# Fitting a nanobody to a Weissella phosphoesterase

How can a few loops grip a surface that mixes greasy side chains, charged groups and exposed backbone? On this Weissella phosphoesterase, a nanobody must cover nonpolar patches while replacing the hydrogen bonds that polar atoms lose when water leaves. All structures and binding effects here are predictions from computed models, not measurements.

Target sequence, possibly one domain of the enzyme: MDYLLVSDAHGDIGILRQLFTTYRGKVTAMFYAGDSELLARDAVFNDVQTVGGNMDYDPAFAEDVLYVDDLSRIFMAHGHRYDTNYTLDALLAAGQKRDADFIVTGHTHQLGVEWFGETLVINPGSISAPRGQYRDIGGTYAILTVTETNIEVTFFDRQMNPVPHLSFNWQK

Starting nanobody: QVQLQESGGGLVQAGGSLRLSCAASGNTISNYAIGWYRQAPGKEREFVAGILYDNTHYADSVKGRFTISRDNAKNTVYLQMNSLKPEDTAVYYCAAERVLIGEEYWGQGTQVTVSS

This is the structural model for those sequences.
Amino acid sequence: MDYLLVSDAHGDIGILRQLFTTYRGKVTAMFYAGDSELLARDAVFNDVQTVGGNMDYDPAFAEDVLYVDDLSRIFMAHGHRYDTNYTLDALLAAGQKRDADFIVTGHTHQLGVEWFGETLVINPGSISAPRGQYRDIGGTYAILTVTETNIEVTFFDRQMNPVPHLSFNWQK
Amino acid sequence: QVQLQESGGGLVQAGGSLRLSCAASGNTISNYAIGWYRQAPGKEREFVAGILYDNTHYADSVKGRFTISRDNAKNTVYLQMNSLKPEDTAVYYCAAERVLIGEEYWGQGTQVTVSS
């Protein structure tokens, strides 16, 4: 199963339209982890699991999502309500309380993956305003791929090319 | 909290080799993004090499000459520098980043001097 992970576009509706149109019908589910600066009812979010971030003022945005299918329990929250600029503890606790296999977050604009026991925390980075060690790639997004035996996370640039040193693979 | 200590710098002739070590204390760094950076006199600090889990990447100026590796049992990251050139002369810094929260830890640096 493939899951598209996008975050922190900060008003760049064009890249969101491009990504969600390209991947619709080609992945199992699409996720947006907040800070769009758009309205929750914007058509760009059709068929997209979406949360609001700290720069989203529309109260119709969900604060978090729990997505469940046959292979995965995915908890998503932007992170701003969990102090993720300083710690992952509260976010991790919220996801583990829901028995999440994967926690998807944004807010920091810093792409990354980190295991906490059997839970993988993923930030796809900002598609529009990246920060941190990998900021020179430009904006990024990620695809999480889950099978009965494997977990893969691959980061992509804005031209939808995989980033060669940011593809991770683990056995279950 | 992580503390980083670089070692292995020194004076070497062009074409020679050095191995830098970055020993971490205070926490395990196996899940951190670890980078080597360098700063020559009068220049900005520049990226040299990085490692996150099993993924490595290098600045173009050092590809094929430098190798980053880690020993998780020793909580240590290495930079093997081969075919050294005078242009590699710099203070070399190790940095560890909590990738998901953007927190950085830096070592004090170790001097590498390559004579012609």

Numbering runs sequentially along each chain rather than following an antibody scheme. Every edit is to the binder and is judged against the current lead, the best design so far.

## Step 1

Problem: If we introduce p.Ala33Tyr/p.Tyr53Ile/p.Asn55Ile/p.Arg98Lys, should we expect the binder to improve?

Solution: No, expect a decline. In the lead's CDR2 loop, Tyr53 and Asn55 hydrogen-bond to the backbone of target Trp115 and Ser167, respectively. Isoleucine side chains cannot do this, which may matter, but the variant has no reliable pose and the edits cannot be separated.

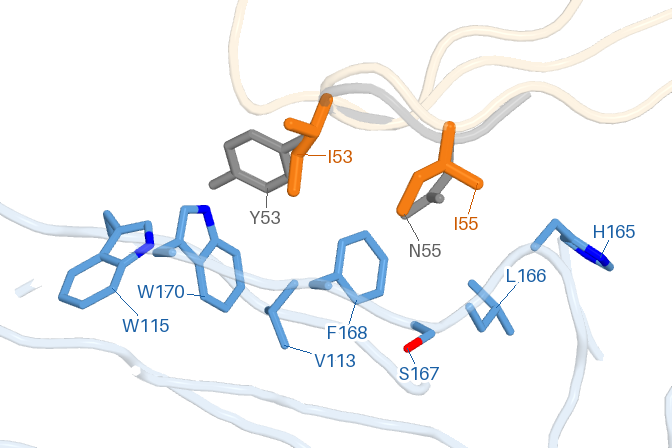
The p.Tyr53Ile/p.Asn55Ile edits, overlaid on the earlier pose near target Trp115, Ser167 and Phe168, with old side chains gray, new ones orange and target residues blue. Only one of the repeated predictions is pictured each time, with dashes for its possible hydrogen bonds; a bond that most other predictions lack is treated as absent in the text.

## Step 2

Problem: What is the verdict on p.Glu97Asp: a help, a hindrance, or neither?

Solution: Neither, by prediction. Glu97 in the binder's CDR3 hydrogen-bonds to target Gln133. Aspartate keeps the charge with a shorter reach, but its placement is too uncertain to show whether the bond survives. The lead stays.

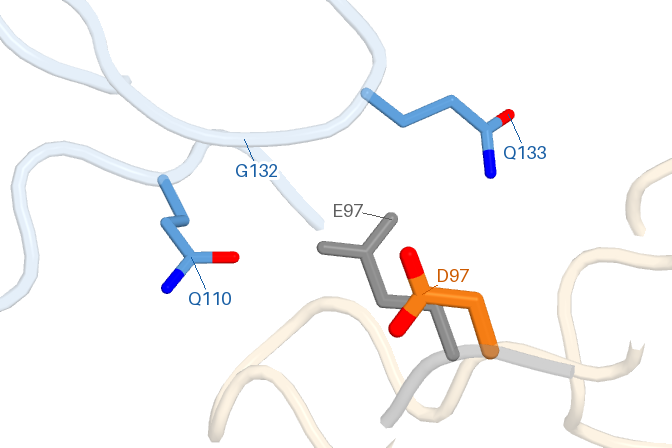
The p.Glu97Asp edit near target Gln110 and Gln133.

## Step 3

Problem: Is p.Tyr53Trp/p.Arg98Lys/p.Val99Trp/p.Leu100Arg predicted to bind better or worse than the current lead?

Solution: Worse; predicted binding drops. Binder Leu100 nestles among target Leu88, Gly112, Glu114, Val121 and Asn123, while binder Arg98 forms a salt bridge with Glu114. Burying arginine in leucine's partly greasy niche could be costly, though no trustworthy pose confirms this.

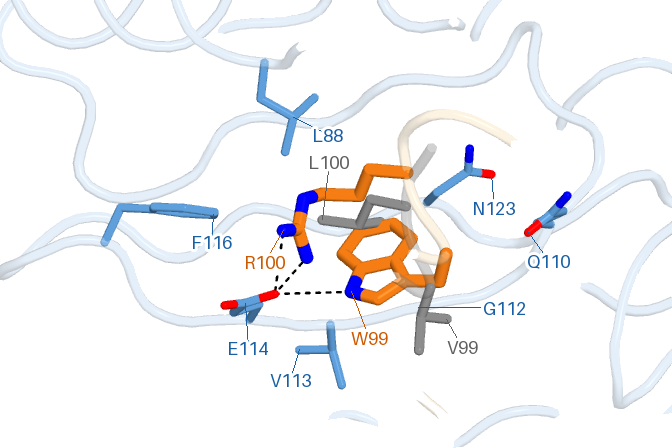
The p.Leu100Arg/p.Val99Trp edits near target Leu88, Gln110 and Glu114.

## Step 4

Problem: With p.Tyr53Ala/p.Ile101Phe, should we expect an improvement?

Solution: No, a decline is expected. Alanine removes the ring that rests on target Val113 and Phe168. Phenylalanine adds bulk where binder Ile101 meets target Thr84, Thr87 and Leu88. Either could hurt, and the pose is unresolved.

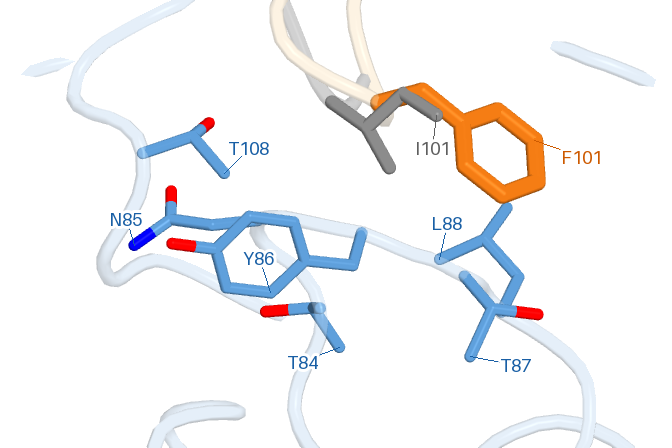
The p.Ile101Phe edit near target Thr84, Thr87 and Leu88.

## Step 5

Problem: Does p.Thr56Ser/p.Leu100Pro help, hinder, or do neither?

Solution: It is a predicted hindrance. Binder Thr56 only grazes target His165, so suspicion falls on proline, which shortens a well-packed side chain and constrains the CDR3 backbone. Without a dependable pose, this remains an inference.

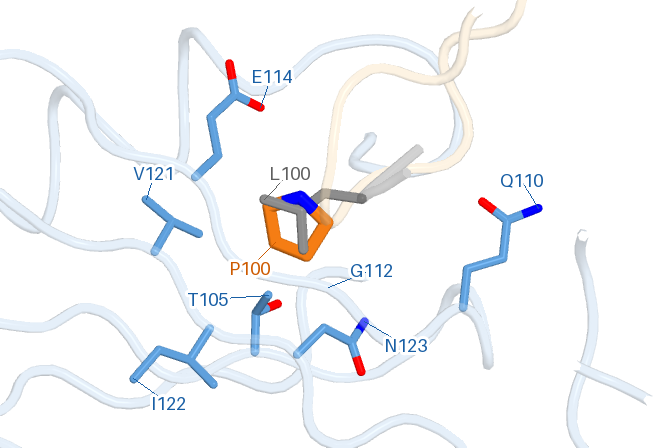
The p.Leu100Pro edit near target Gly112, Val121 and Asn123.

## Step 6

Problem: Would p.Asn31Arg/p.Leu100Trp bind better or worse?

Solution: Worse, the model predicts. Asn31 in the binder's CDR1 lies against target Glu114, so arginine might offer charge pairing, while tryptophan may overfill the leucine niche. The variant cannot be placed reliably enough to check either idea.

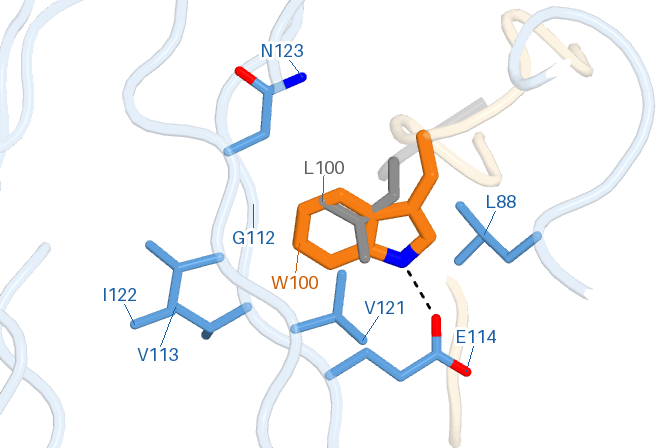
The p.Leu100Trp edit near target Leu88, Glu114 and Val121.

## Step 7

Problem: If we introduce p.Ala33Asp/p.Leu52Phe/p.Tyr53Phe/p.Thr56Asn, should we expect a gain?

Solution: No, expect a loss. Binder Leu52 and Tyr53 both lean on target Phe168. Two phenylalanines keep that region greasy but enlarge one side chain and remove the other's hydroxyl. An uncertain pose leaves the cause open.

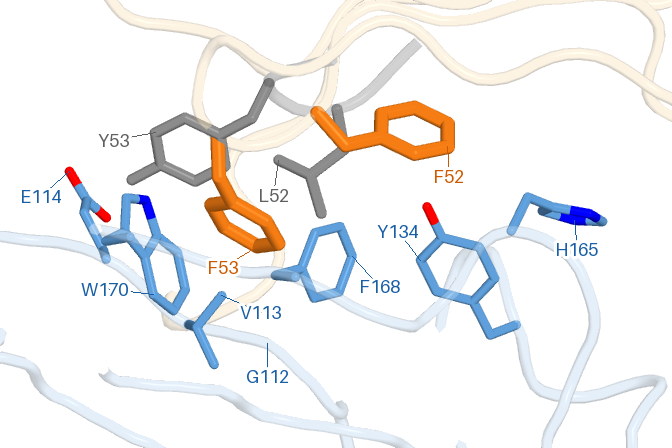
The p.Tyr53Phe/p.Leu52Phe edits near target Val113 and Phe168.

## Step 8

Problem: How does p.Asn31Thr/p.Tyr53Ser/p.Asn55Arg/p.Val99Ile rate: help, hindrance, or neither?

Solution: A hindrance to predicted binding. Binder Asn55 sits against target His165 and Phe168, where a long arginine may fit poorly, and serine gives up the neighbouring tyrosine's ring. No convincing pose emerges to test this.

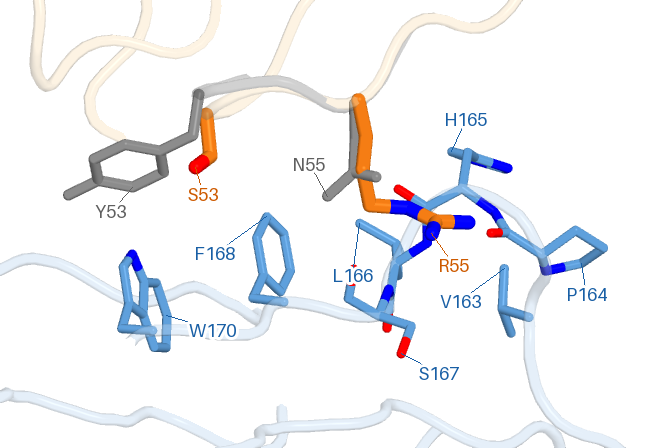
The p.Asn55Arg/p.Tyr53Ser edits, overlaid on the earlier pose near target His165, Ser167 and Phe168.

## Step 9

Problem: Is p.Leu52Arg/p.Arg98Lys/p.Leu100Val/p.Ile101Thr expected to bind better or worse?

Solution: Worse; expected binding falls. Three greasy binder contacts become charged, shorter or more polar, plausibly reducing coverage of target Phe168 and Leu88. The pose is doubtful, so no single edit takes the blame.

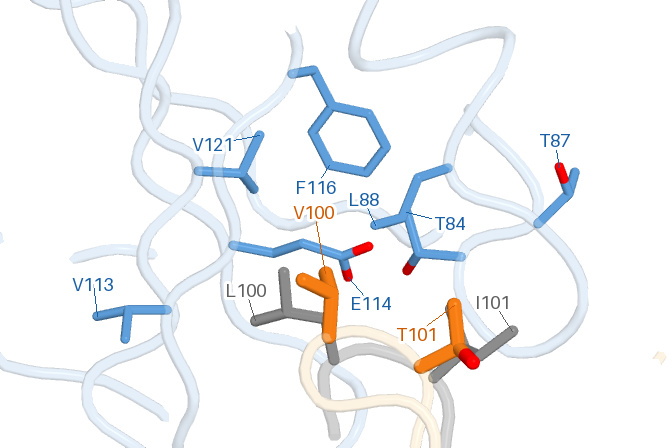
The p.Leu100Val/p.Ile101Thr edits, overlaid on the earlier pose near target Thr87, Leu88 and Val121.

## Step 10

Problem: With p.Asp54Glu/p.Tyr58Glu, should we expect the binder to improve?

Solution: Yes, improvement is expected. Neither CDR2 position keeps steady contact with the target before or after, so contacts do not explain the gain. Both edits are carried forward in the new lead.

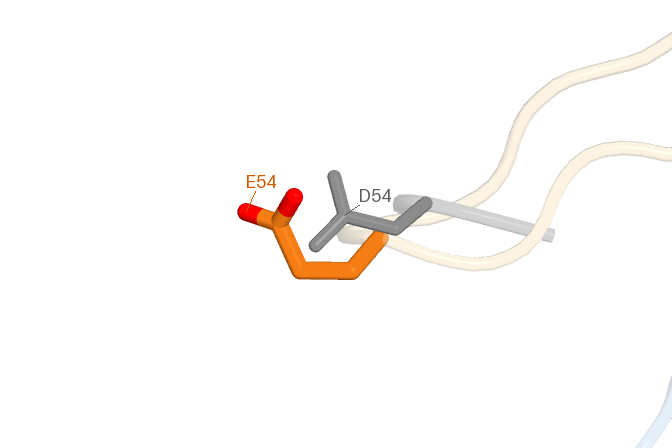
The p.Asp54Glu edit, with no target residue close enough to draw.

## Step 11

Problem: What is the verdict on p.Val99Met: help, hindrance, or neither?

Solution: A predicted help, and it joins the lead. Binder Val99 only brushes the target, whereas Met99 packs against target Leu111 and Tyr134 and hydrogen-bonds through its backbone to target Gln110. A longer, flexible side chain probably reaches surface that valine cannot.

CDR2 adjusts too. Binder Leu52 reaches target Tyr134, and binder Tyr53 switches its hydrogen bond from the backbone of target Trp115 to that of Val113. Binder Asn55 trades packing on target Phe168 for a bond to the backbone of His165.

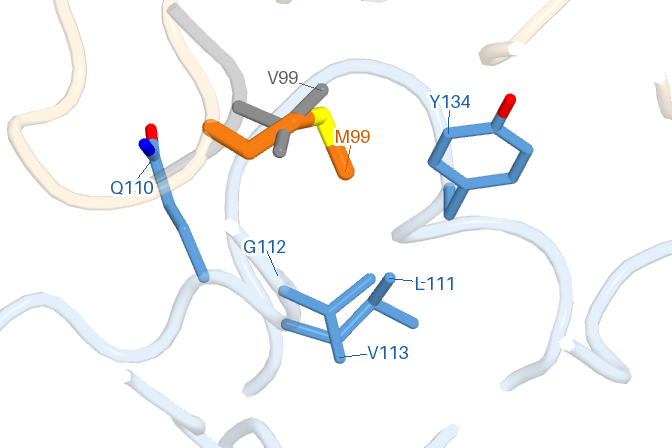
The p.Val99Met edit near target Gln110, Leu111 and Tyr134.

## Step 12

Problem: Would p.Gly35Ile/p.Leu100Phe bind better or worse than the current lead?

Solution: Worse, by prediction. Binder Phe100 keeps leucine's partners and adds target Val113 and Ile122, while binder Ile35 still only skims target Gln133. However, binder Asn31 loses a hydrogen bond to target Glu114, binder Leu52 leaves target Tyr134, and binder Tyr53 swings back toward target Trp115. Added bulk may therefore disturb the wider fit, though either edit could be responsible.

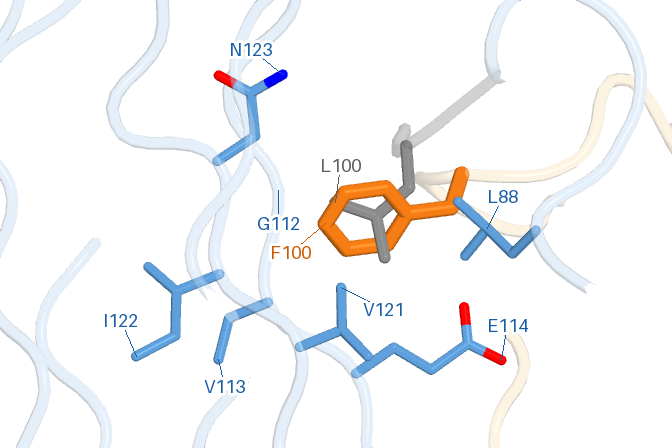
The p.Leu100Phe edit near target Leu88, Val113 and Ile122.

## Step 13

Problem: If we introduce p.Ala33Ser/p.His57Leu/p.Ala96Leu/p.Met99Ile, should we expect an improvement?

Solution: No, expect a large decline. Branched isoleucine may lack methionine's reach toward target Leu111 and Tyr134, and leucine replaces the polar histidine beside target His165. No credible pose is available to weigh these changes.

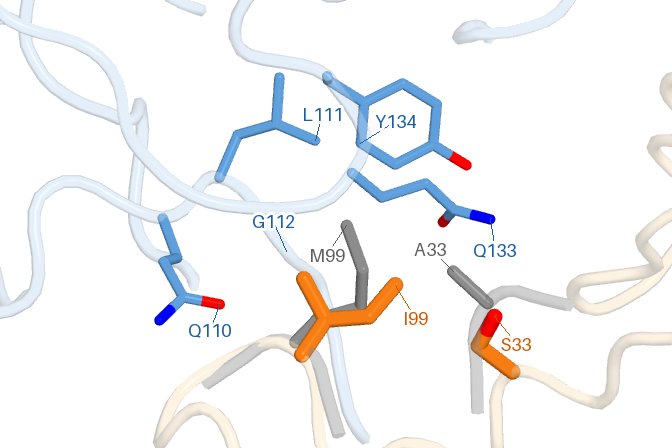
The p.Met99Ile/p.Ala33Ser edits near target Leu111, Gln133 and Tyr134.

## Step 14

Problem: Is p.Tyr53Lys a help, a hindrance, or neither?

Solution: A hindrance, the model predicts. Lysine still touches target Phe168 but loses tyrosine's bond to the backbone of target Val113. Binder Met99 also loses its bond to target Gln110, and binder Leu100 leaves target Glu114. New contacts from binder Phe47 to target Gln133 and from the Leu100 backbone to target Thr108 apparently fail to compensate. In this setting, tyrosine seems to steady the fit.

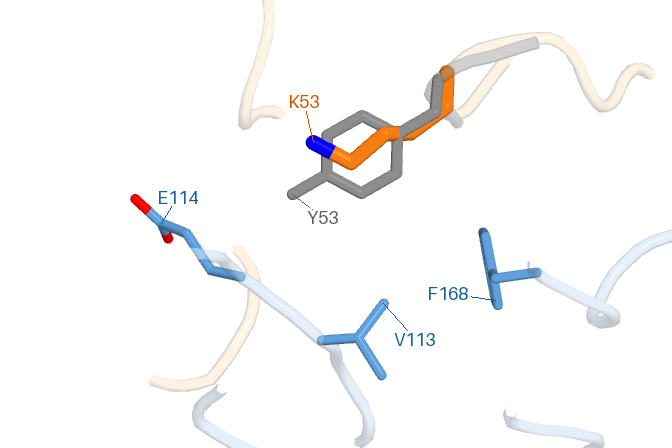
The p.Tyr53Lys edit near target Val113, Glu114 and Phe168.

## Step 15

Problem: Is p.Tyr53Trp/p.His57Arg/p.Ile101Thr/p.Gly102Glu predicted to bind better or worse?

Solution: Far worse; predicted binding drops sharply. Two CDR2 contact residues grow, threonine offers less nonpolar surface to target Leu88, and glutamate replaces a flexible glycine near target Gln110. Any could contribute, and the model settles on no clear pose.

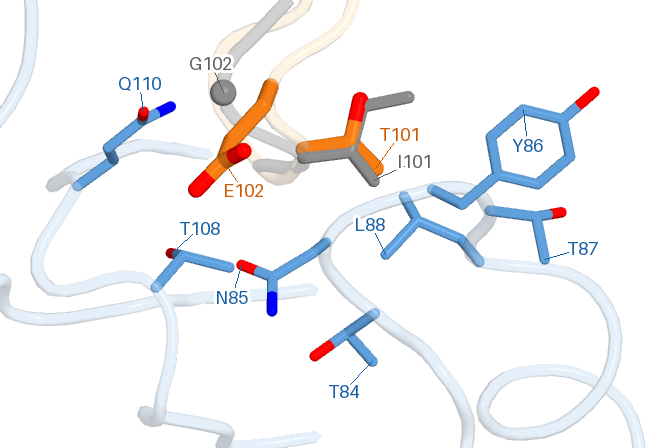
The p.Ile101Thr/p.Gly102Glu edits near target Thr87, Leu88 and Gln110.

## Step 16

Problem: With p.Tyr53Lys/p.Asn55Ser/p.His57Asn/p.Ile101Leu, should we expect the binder to improve?

Solution: Yes, a large improvement is expected, and all four edits enter the lead. The pose shifts. Binder Lys53 now lies against target Trp115 and Trp170, whose rings can suit its long, positively charged side chain. Binder Ser55 packs along target Phe168, Asn169 and Trp170 and bonds to the backbone of Asn169. Binder Asn57 stays beside target His165 and takes over the bond to the backbone of Ser167. Binder Leu101 keeps target Thr87 and Leu88 but releases Thr84 and Tyr86.

Elsewhere, binder Leu52 gains packing and a backbone hydrogen bond with target Trp170 while leaving Tyr134. Binder Phe47 meets target His165, and binder Asn31 loses its bond to target Glu114. Smaller polar residues may let CDR2 settle along the target strand. Lys53 alone is unfavorable in step 14, so the credit belongs to the combination.

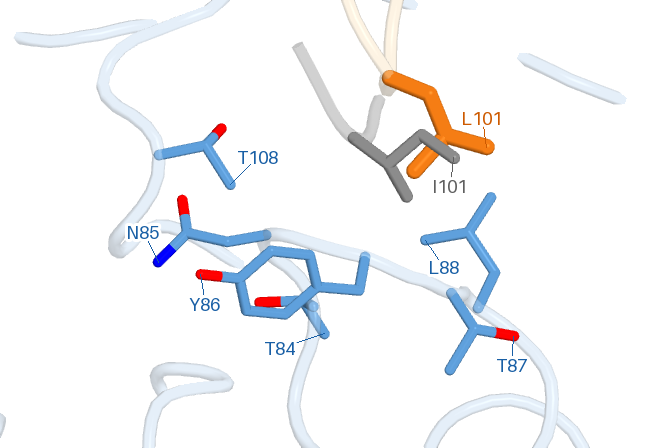
The p.Ile101Leu edit near target Thr87 and Leu88.

## The resulting design

The best design overall carries p.Tyr53Lys/p.Asp54Glu/p.Asn55Ser/p.His57Asn/p.Tyr58Glu/p.Val99Met/p.Ile101Leu. It is predicted to bind far better than the starting nanobody, with a confidently modelled interface.

Final sequence: QVQLQESGGGLVQAGGSLRLSCAASGNTISNYAIGWYRQAPGKEREFVAGILKESTNEADSVKGRFTISRDNAKNTVYLQMNSLKPEDTAVYYCAAERMLLGEEYWGQGTQVTVSS

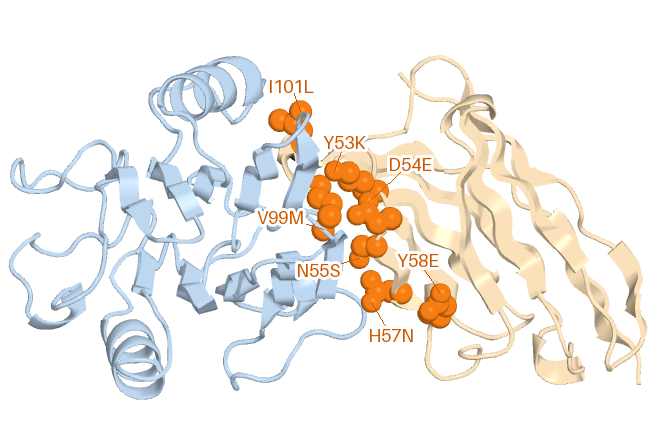
The whole final complex, with the target pale blue, the binder pale orange and side chains that differ from the start as orange spheres.

## What this target wants

The predictions favor a CDR3 with aliphatic side chains flanked by polar contacts. Binder Met99 reaches target Gly112, Tyr134 and Phe168, binder Leu100 fills the niche by target Leu88 and Val121, and binder Leu101 covers target Thr87 and Leu88. Beside them, binder Arg98 pairs with target Glu114, and binder Glu97 hydrogen-bonds to target Gln133 and Tyr134.

In CDR2, they favor small polar residues at binder positions 55 and 57 that bond to exposed target backbone, together with Leu52 and Lys53 against target Trp170. In the final pose, binder Glu54 also touches Trp170 and bonds to the backbone of target Gln171.

The predictions discourage lysine at binder position 53 without its accompanying edits. They also caution against replacing binder Leu100 or Arg98, or putting threonine or phenylalanine at binder position 101, although those edits appear only in combinations. Extra contacts alone do not ensure better predicted binding; the favored side chains let both loops fit at once.